# Nanobody design against a bacterial RelE/ParE family toxin

Target, a bacterial type II toxin-antitoxin system RelE/ParE family toxin (possibly one domain of it): MEITWSPQSLEDIENIGDYIAQDSPSDAQNFITKLIDSTQRLKEFPQSGHLVEENPMFRQLICQGYRIIYYLSENEVNIITVLCPGQLTKI

Starting nanobody (VHH): QVQLQESGGGLVQPGGSLRLSCAASGLEKGILIMSWYRQAPGKERELVATTVDEIGWTQYADSVKGRFTISRDNAKNTVSLQMNSLKPEDTAVYYCNLISFARVGSSNYWGQGTQVTVSS

Predicted complex (target, then binder):
Amino acid sequence: MEITWSPQSLEDIENIGDYIAQDSPSDAQNFITKLIDSTQRLKEFPQSGHLVEENPMFRQLICQGYRIIYYLSENEVNIITVLCPGQLTKI
Amino acid sequence: QVQLQESGGGLVQPGGSLRLSCAASGLEKGILIMSWYRQAPGKERELVATTVDEIGWTQYADSVKGRFTISRDNAKNTVSLQMNSLKPEDTAVYYCNLISFARVGSSNYWGQGTQVTVSS
């Protein structure tokens, strides 16, 4: 299956990268690399993320405390947002 | 197969400018992280600038902020580093780095390096 990132999820990644880069641009680059890399298994195992209890049409992955929220359509894994640690789900 | 070809290094006086280019071929569709690193003699390789295609996230090492600009030319699949107000401390071998997520997992590619020398 292919991975599609929503406009919101891209903005979330940019904001997280900017936040980490205040301390270390290198750490921010490493985190974004790991975050993107962590989603690649969804191409082969799209159902490997845990269901979101409050709305089971969504699933999530966790990368260093950040929650990657996605849903499945016919041929796509659709990443809709990336939430900071402790951030409430607003889907 | 992905191939990287760097160009634009050379000798320049302090206060001068250089533009490095990294031409990439064989790219597959997907997210790309494009970076420039440098290594001075006797020192560890360090990140200079990085940008993430599609997202637009861009960051610089503190030592080059305001002087260097990373950019991409989509038409030619080229990533560039414009280096202004060069200092002797910028003398290093500069490396293009590309991380591709077009397949399951990621692939990491490095250029051969181009020498930048800032000297009177």
């Amino acid at each position: 299956m292919e991975i599609t990132w929503s406009p919101q999820s891209l903005e979330d990644i940019e904001n997280i990268g900017d936040y980490i880069a205040q301390d270390s641009p290198s750490d921010a680059q490493n985190f974004i690399t790991k975050l993107i890399d962590s989603t690649q298994r969804l191409k082969e195992f799209p159902q490997s993320g845990h269901l979101v209890e409050e709305n089971p049409m969504f699933r999530q992955l966790i990368c260093q405390g950040y929650r990657i929220i996605y849903y499945l359509s016919e041929n796509e894994v659709n990443i809709i947002t990336v939430l900071c640690p402790g951030q409430l789900t607003k889907i | 197969q992905v191939q990287l070809q760097e160009s634009g290094g050379g000798l320049v006086q302090p206060g001068g400018s250089l533009r490095l280019s990294c031409a990439a071929s064989g790219l597959e569709k997907g997210i790309l992280i494009m970076s420039w690193y440098r290594q001075a003699p006797g020192k560890e390789r360090e990140l200079v600038a990085t940008t993430v295609d599609e997202i637009g996230w861009t960051q610089y090492a503190d030592s080059v902020k305001g002087r260097f600009t990373i950019s991409r030319d989509n038409a030619k699949n080229t990533v560039s580093l414009q280096m202004n107000s060069l200092k002797p401390e910028d003398t290093a071998v500069y490396y293009c780095n590309l991380i591709s997520f077009a397949r399951v997992g990621s692939s990491n590619y490095w250029g051969q390096g181009t020498q930048v020398t800032v000297s009177s």

The site lay mainly on the target's helices, between L10 and K43, with W5 contributing from a strand. The binder's CDR2 met target residues from L10 to I32, CDR3 met those from T33 to E44, and CDR1 reached W5, Q29, T33 and I36. Numbering is sequential along each chain and follows no antibody scheme.

Every structure and outcome here was computed, and none was measured. Each mutant carried changes to the binder and was compared with the parent, meaning the best design up to that point.

## 1. I55N

With I55N, the binder was predicted to be far looser than the parent. In the parent, CDR2 residue I55 rested against target L10 and I13. Asparagine put a polar amide in place of that hydrocarbon, which probably suited the two aliphatic side chains poorly. No reliable binding pose emerged, and the change was dropped.

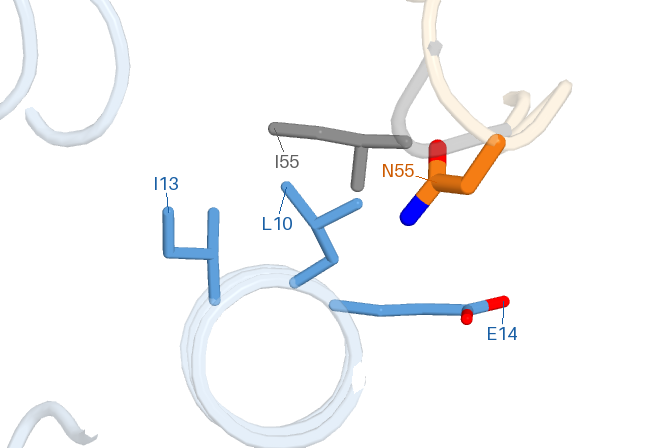
I55N beside target L10, I13 and E14, with the mutant laid onto the parent's pose, the old side chain gray, the new one orange and target residues blue. Dashes in these pictures mark polar contacts in a single prediction; the text counts only contacts that most of the models share.

## 2. I55T and R103G

The binder bearing I55T and R103G was predicted to stick far worse than the parent. Threonine shortened the side chain facing target L10 and I13. In CDR3, R103 had made a backbone hydrogen bond to target K43, which glycine could in principle keep, though in a more flexible loop. The mutant could not be placed with confidence, and this pair alone did not show which change was responsible. Neither was kept.

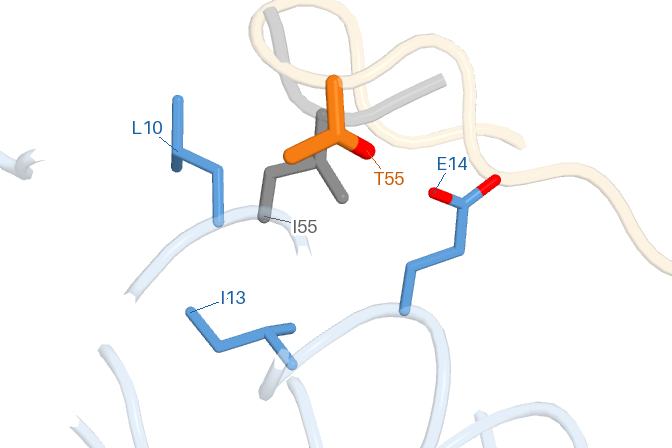
The I55T change of this pair, with target L10, I13 and E14.

## 3. I55T

Consider I55T alone, which greatly worsened predicted binding. Threonine is branched like isoleucine, but smaller and partly polar, so it plausibly covered target L10 and I13 less well. The pose was again uncertain, and the parent stayed. This change was enough to account for the previous result, leaving the effect of R103G unknown.

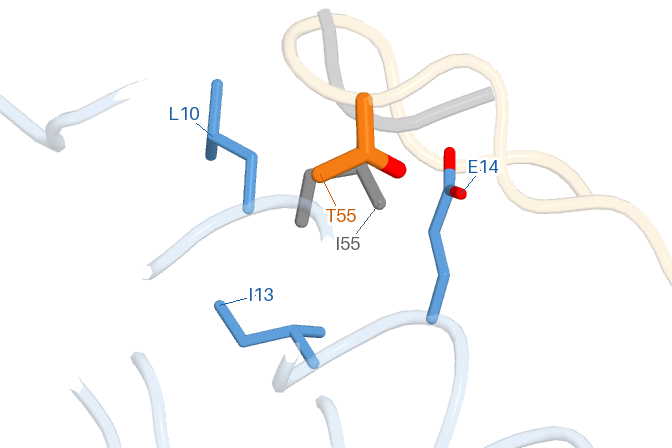
I55T with target L10, I13 and E14.

## 4. I55H

The computed binding outlook for I55H was negative. Histidine offered more bulk than threonine, but its flat, polar ring was probably a poor substitute for isoleucine against target L10 and I13. The loss was milder than with asparagine or threonine, yet no dependable pose was found. I55 was retained.

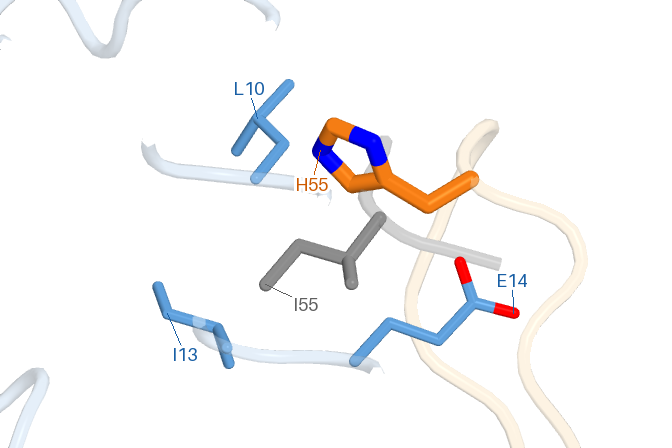
I55H with target L10, I13 and E14, the mutant laid onto the parent's pose.

## 5. I55T and F101W

Together, I55T and F101W left the binder likely looser than the parent, by prediction. T55 still touched target L10 but no longer I13. In CDR3, W101 kept the phenylalanine's packing against target T33, I36 and Q40 and its backbone hydrogen bond to K43, but lost contact with D37. Binder Q59 gained a hydrogen bond to target D18, while binder W57 and V104 lost their packing on target Q29 and E44, respectively.

The drop was smaller than for I55T alone, suggesting that tryptophan offset part of it. The pair was discarded.

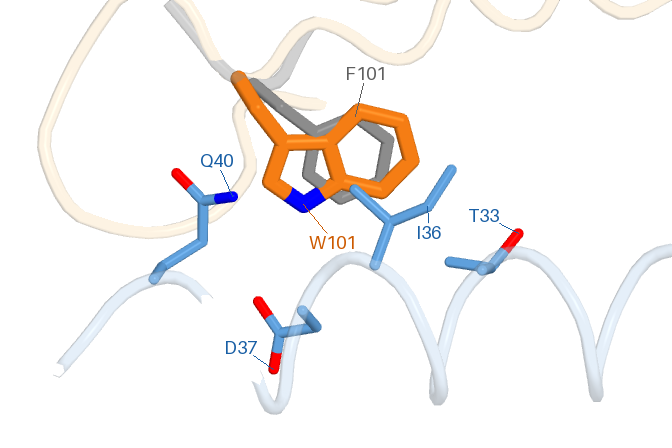
F101W with target T33, I36, D37 and Q40.

## 6. L32A

The binder bearing L32A was expected to stick about as well as the parent. Neither leucine nor alanine at this CDR1 position made a lasting contact with the target, so the trimmed atoms apparently contributed little to the interface. The parent kept L32.

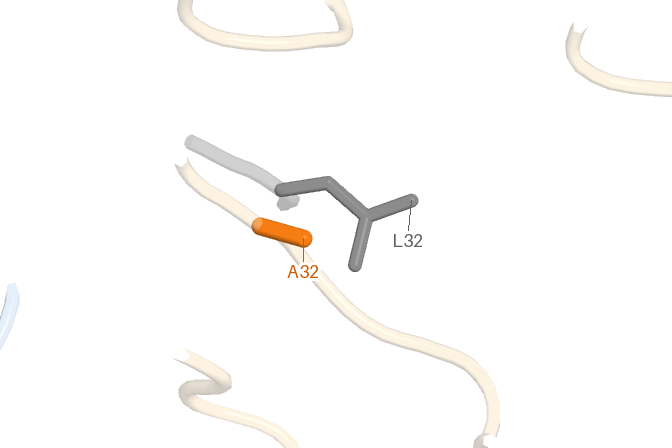
L32A, with no target residue close enough to be drawn.

## 7. I55T and G56R

Consider I55T with G56R, a pair that improved predicted binding. T55 now lay against target L10 and E14 instead of L10 and I13. G56 had only grazed target E14, whereas R56 made a backbone hydrogen bond to it. Nearby, binder V52 gained packing on target I32, binder W57 gained a hydrogen bond to the backbone of target G17, and binder T50 went from packing on target Q29 to hydrogen bonding with it. Binder V104 lost touch with target E44.

Since I55T alone had fared much worse, G56R made the difference in this background. Replacing a flexible glycine may have steadied CDR2, and a positive charge should suit this acidic stretch of helix. G56R was not tested with I55 in place. Both changes were carried forward.

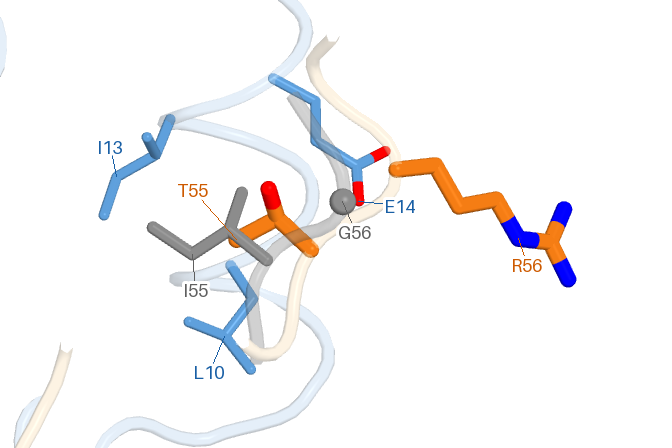
I55T and G56R with target L10, I13 and E14.

## 8. F101W

The modelled binding outlook for F101W on the new parent was positive. Like phenylalanine, tryptophan lay against target T33, I36 and Q40, but a hydrogen bond replaced simple packing at D37. Its indole offers both a broader surface and an NH donor, which plausibly suited a hydrophobic patch edged by an aspartate.

Binder W101 and R103 each gained a backbone hydrogen bond to target K43, while binder S106 lost one to target D37. The result agreed with the hint from mutant 5, and W101 joined the parent.

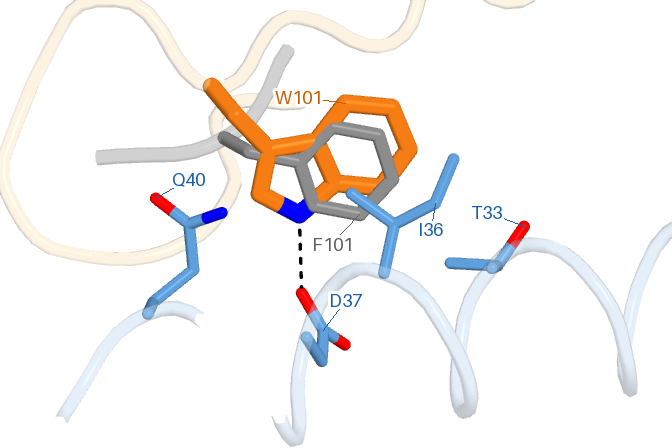
F101W with target T33, I36, D37 and Q40.

## 9. S35A

With S35A, predicted binding was on par with the parent. S35 in CDR1 had hydrogen bonded to target Q29, which alanine only brushed, and binder I33 gained packing on target I32. Either the hydrogen bond was worth little or the new packing made up for it. S35 was retained.

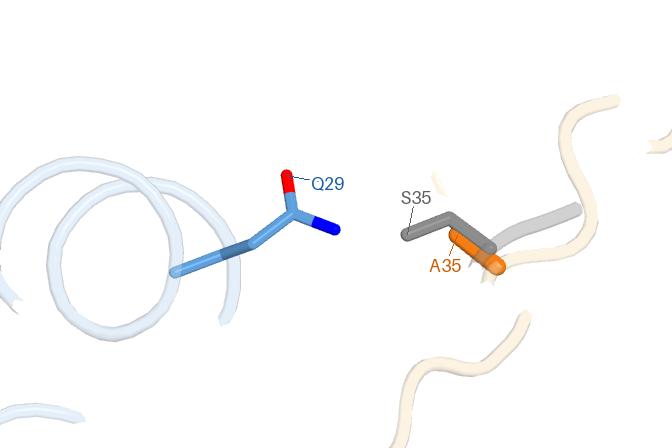
S35A with target Q29.

## 10. T55H

The binder bearing T55H was predicted to stick far worse than the parent. T55 had sat against target L10 and E14, and the histidine mutant had no trustworthy pose. Histidine had now lost to both isoleucine and threonine here, suggesting that a branched side chain fitted this spot better than a polar ring. The change was dropped.

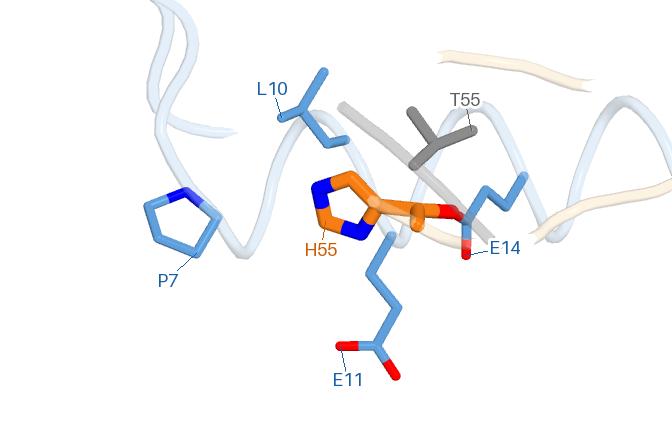
T55H with target P7, L10, E11 and E14.

## 11. S35L

Consider S35L, which worsened predicted binding. The hydrogen bond to target Q29 disappeared and the binder adopted a different pose, with L35 only glancing target L10. Alanine had lost the same bond without penalty, so leucine's bulk was the likelier cause. The parent stayed.

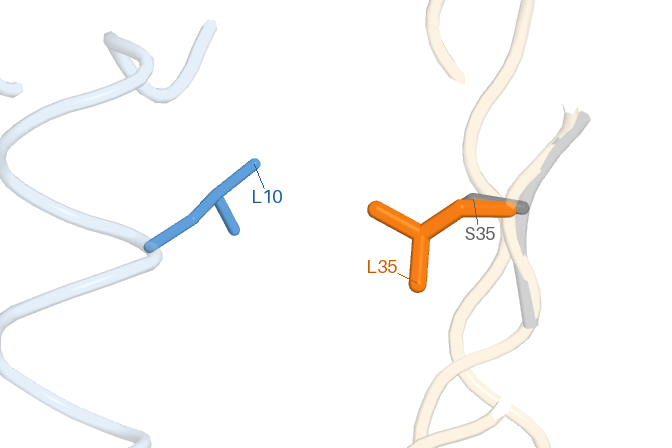
S35L with target L10, the parent laid onto the mutant's pose.

## 12. I99L

The computed binding outlook for I99L was negative. Both side chains made only marginal contact with target T33. Binder I31 lost its packing on target W5, while binder I33 and V104 gained packing on target I32 and E44, respectively. The contacts at position 99 did not explain the loss, though moving the side chain's branch may have shifted CDR3 and its neighbors. I99 was kept.

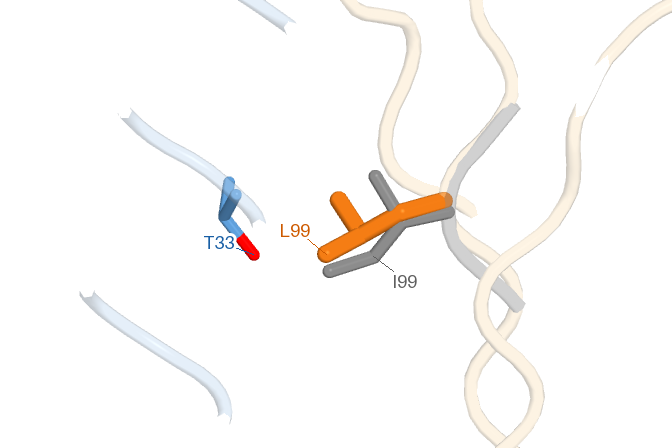
I99L with target T33.

## 13. W57H

W57H made the binder far looser than the parent in the prediction. W57 had spanned target E14, G17, D18, A28, Q29 and I32, with hydrogen bonds to D18 and the backbone of G17. Histidine can also donate a hydrogen bond, but its smaller ring probably could not fill the space beside the target's small G17 and A28. The binder moved to another pose, with H57 against target Y71, and the change was dropped.

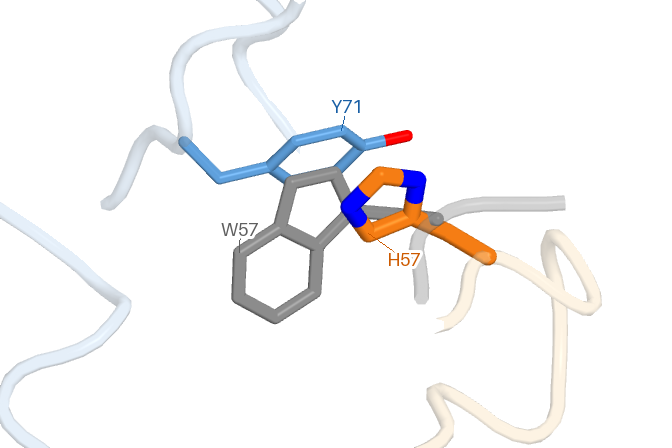
W57H with target Y71, the parent laid onto the mutant's pose.

## 14. I99M

The binder bearing I99M was expected to stick far worse than the parent. Methionine is hydrophobic but unbranched and flexible, and the mutant yielded no credible pose. Losing a slight contact with target T33 could hardly explain this. Taken with I99L, the result suggested that isoleucine's branch near the backbone helped to shape CDR3. I99 stayed.

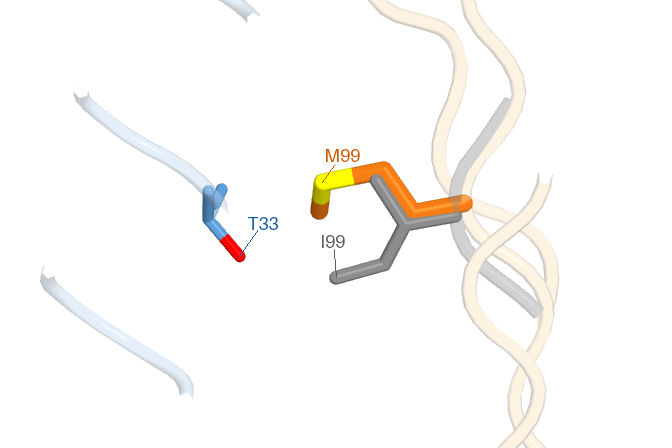
I99M with target T33.

## 15. V52I

Consider V52I, which improved predicted binding. Both residues at this CDR2 position packed against target I32, and isoleucine's extra carbon probably filled that hydrophobic contact more fully while preserving the branching. Binder R56 also gained a salt bridge with target E14, although binder I33 lost contact with target T33 and binder T55 with target L10. I52 was carried forward.

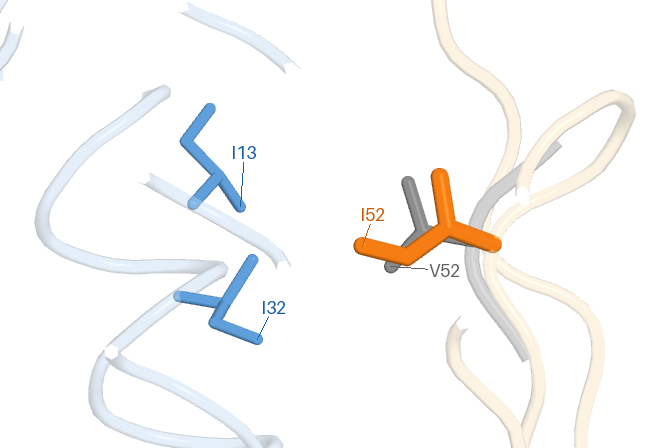
V52I with target I13 and I32.

## 16. T50S

The modelled binding outlook for T50S was strongly negative. T50 had packed against target Q29, which serine, lacking the methyl group, scarcely reached. Binder S35 and framework residue Y37 both lost their hydrogen bonds to target Q29 as well. The methyl may have held that glutamine in position for its partners, since losing the S35 bond alone had been tolerated. T50 was retained.

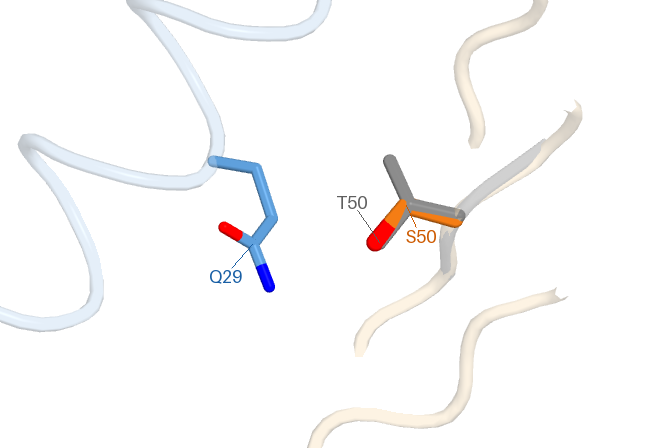
T50S with target Q29.

## The best design

The best design was mutant 15, carrying V52I, I55T, G56R and F101W. Its predicted binding was far better than that of the starting nanobody, and its interface was modelled with confidence.

Final sequence: QVQLQESGGGLVQPGGSLRLSCAASGLEKGILIMSWYRQAPGKERELVATTIDETRWTQYADSVKGRFTISRDNAKNTVSLQMNSLKPEDTAVYYCNLISWARVGSSNYWGQGTQVTVSS

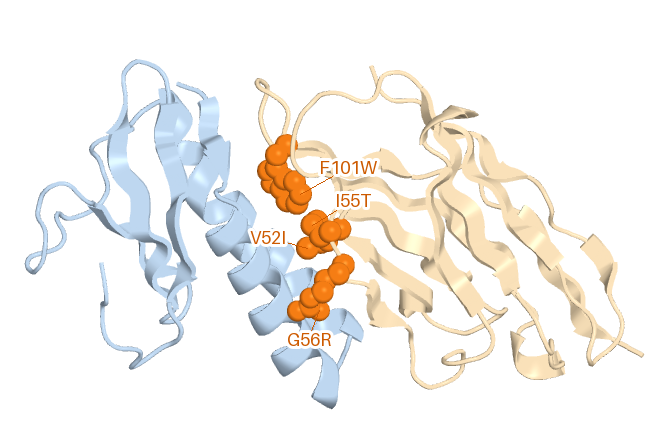
The whole final complex, with the target pale blue, the binder pale orange and side chains that differ from the start as orange spheres.

## What the target wants from a binder

The predictions favored two large aromatic anchors on the binder: W57 between target G17, A28 and I32, and W101 across target T33, I36 and Q40. Each also hydrogen bonded to an aspartate, target D18 and D37 respectively. Binder R56 complemented the acidic helix, finishing with salt bridges to target E14 and D18 and a hydrogen bond to N15.

Branched side chains were favored around these anchors: isoleucine at binder position 52 against target I32, threonine at 50 against target Q29, and isoleucine at 99 despite little direct contact. Position 55 did best with isoleucine while 56 was glycine, and threonine there was part of an improvement only alongside R56. Position 35 accepted a small residue, serine or alanine, and position 32 tolerated trimming.

The predictions argued against asparagine or histidine at binder position 55, leucine at 35, leucine or methionine at 99, and shrinking W57 or T50.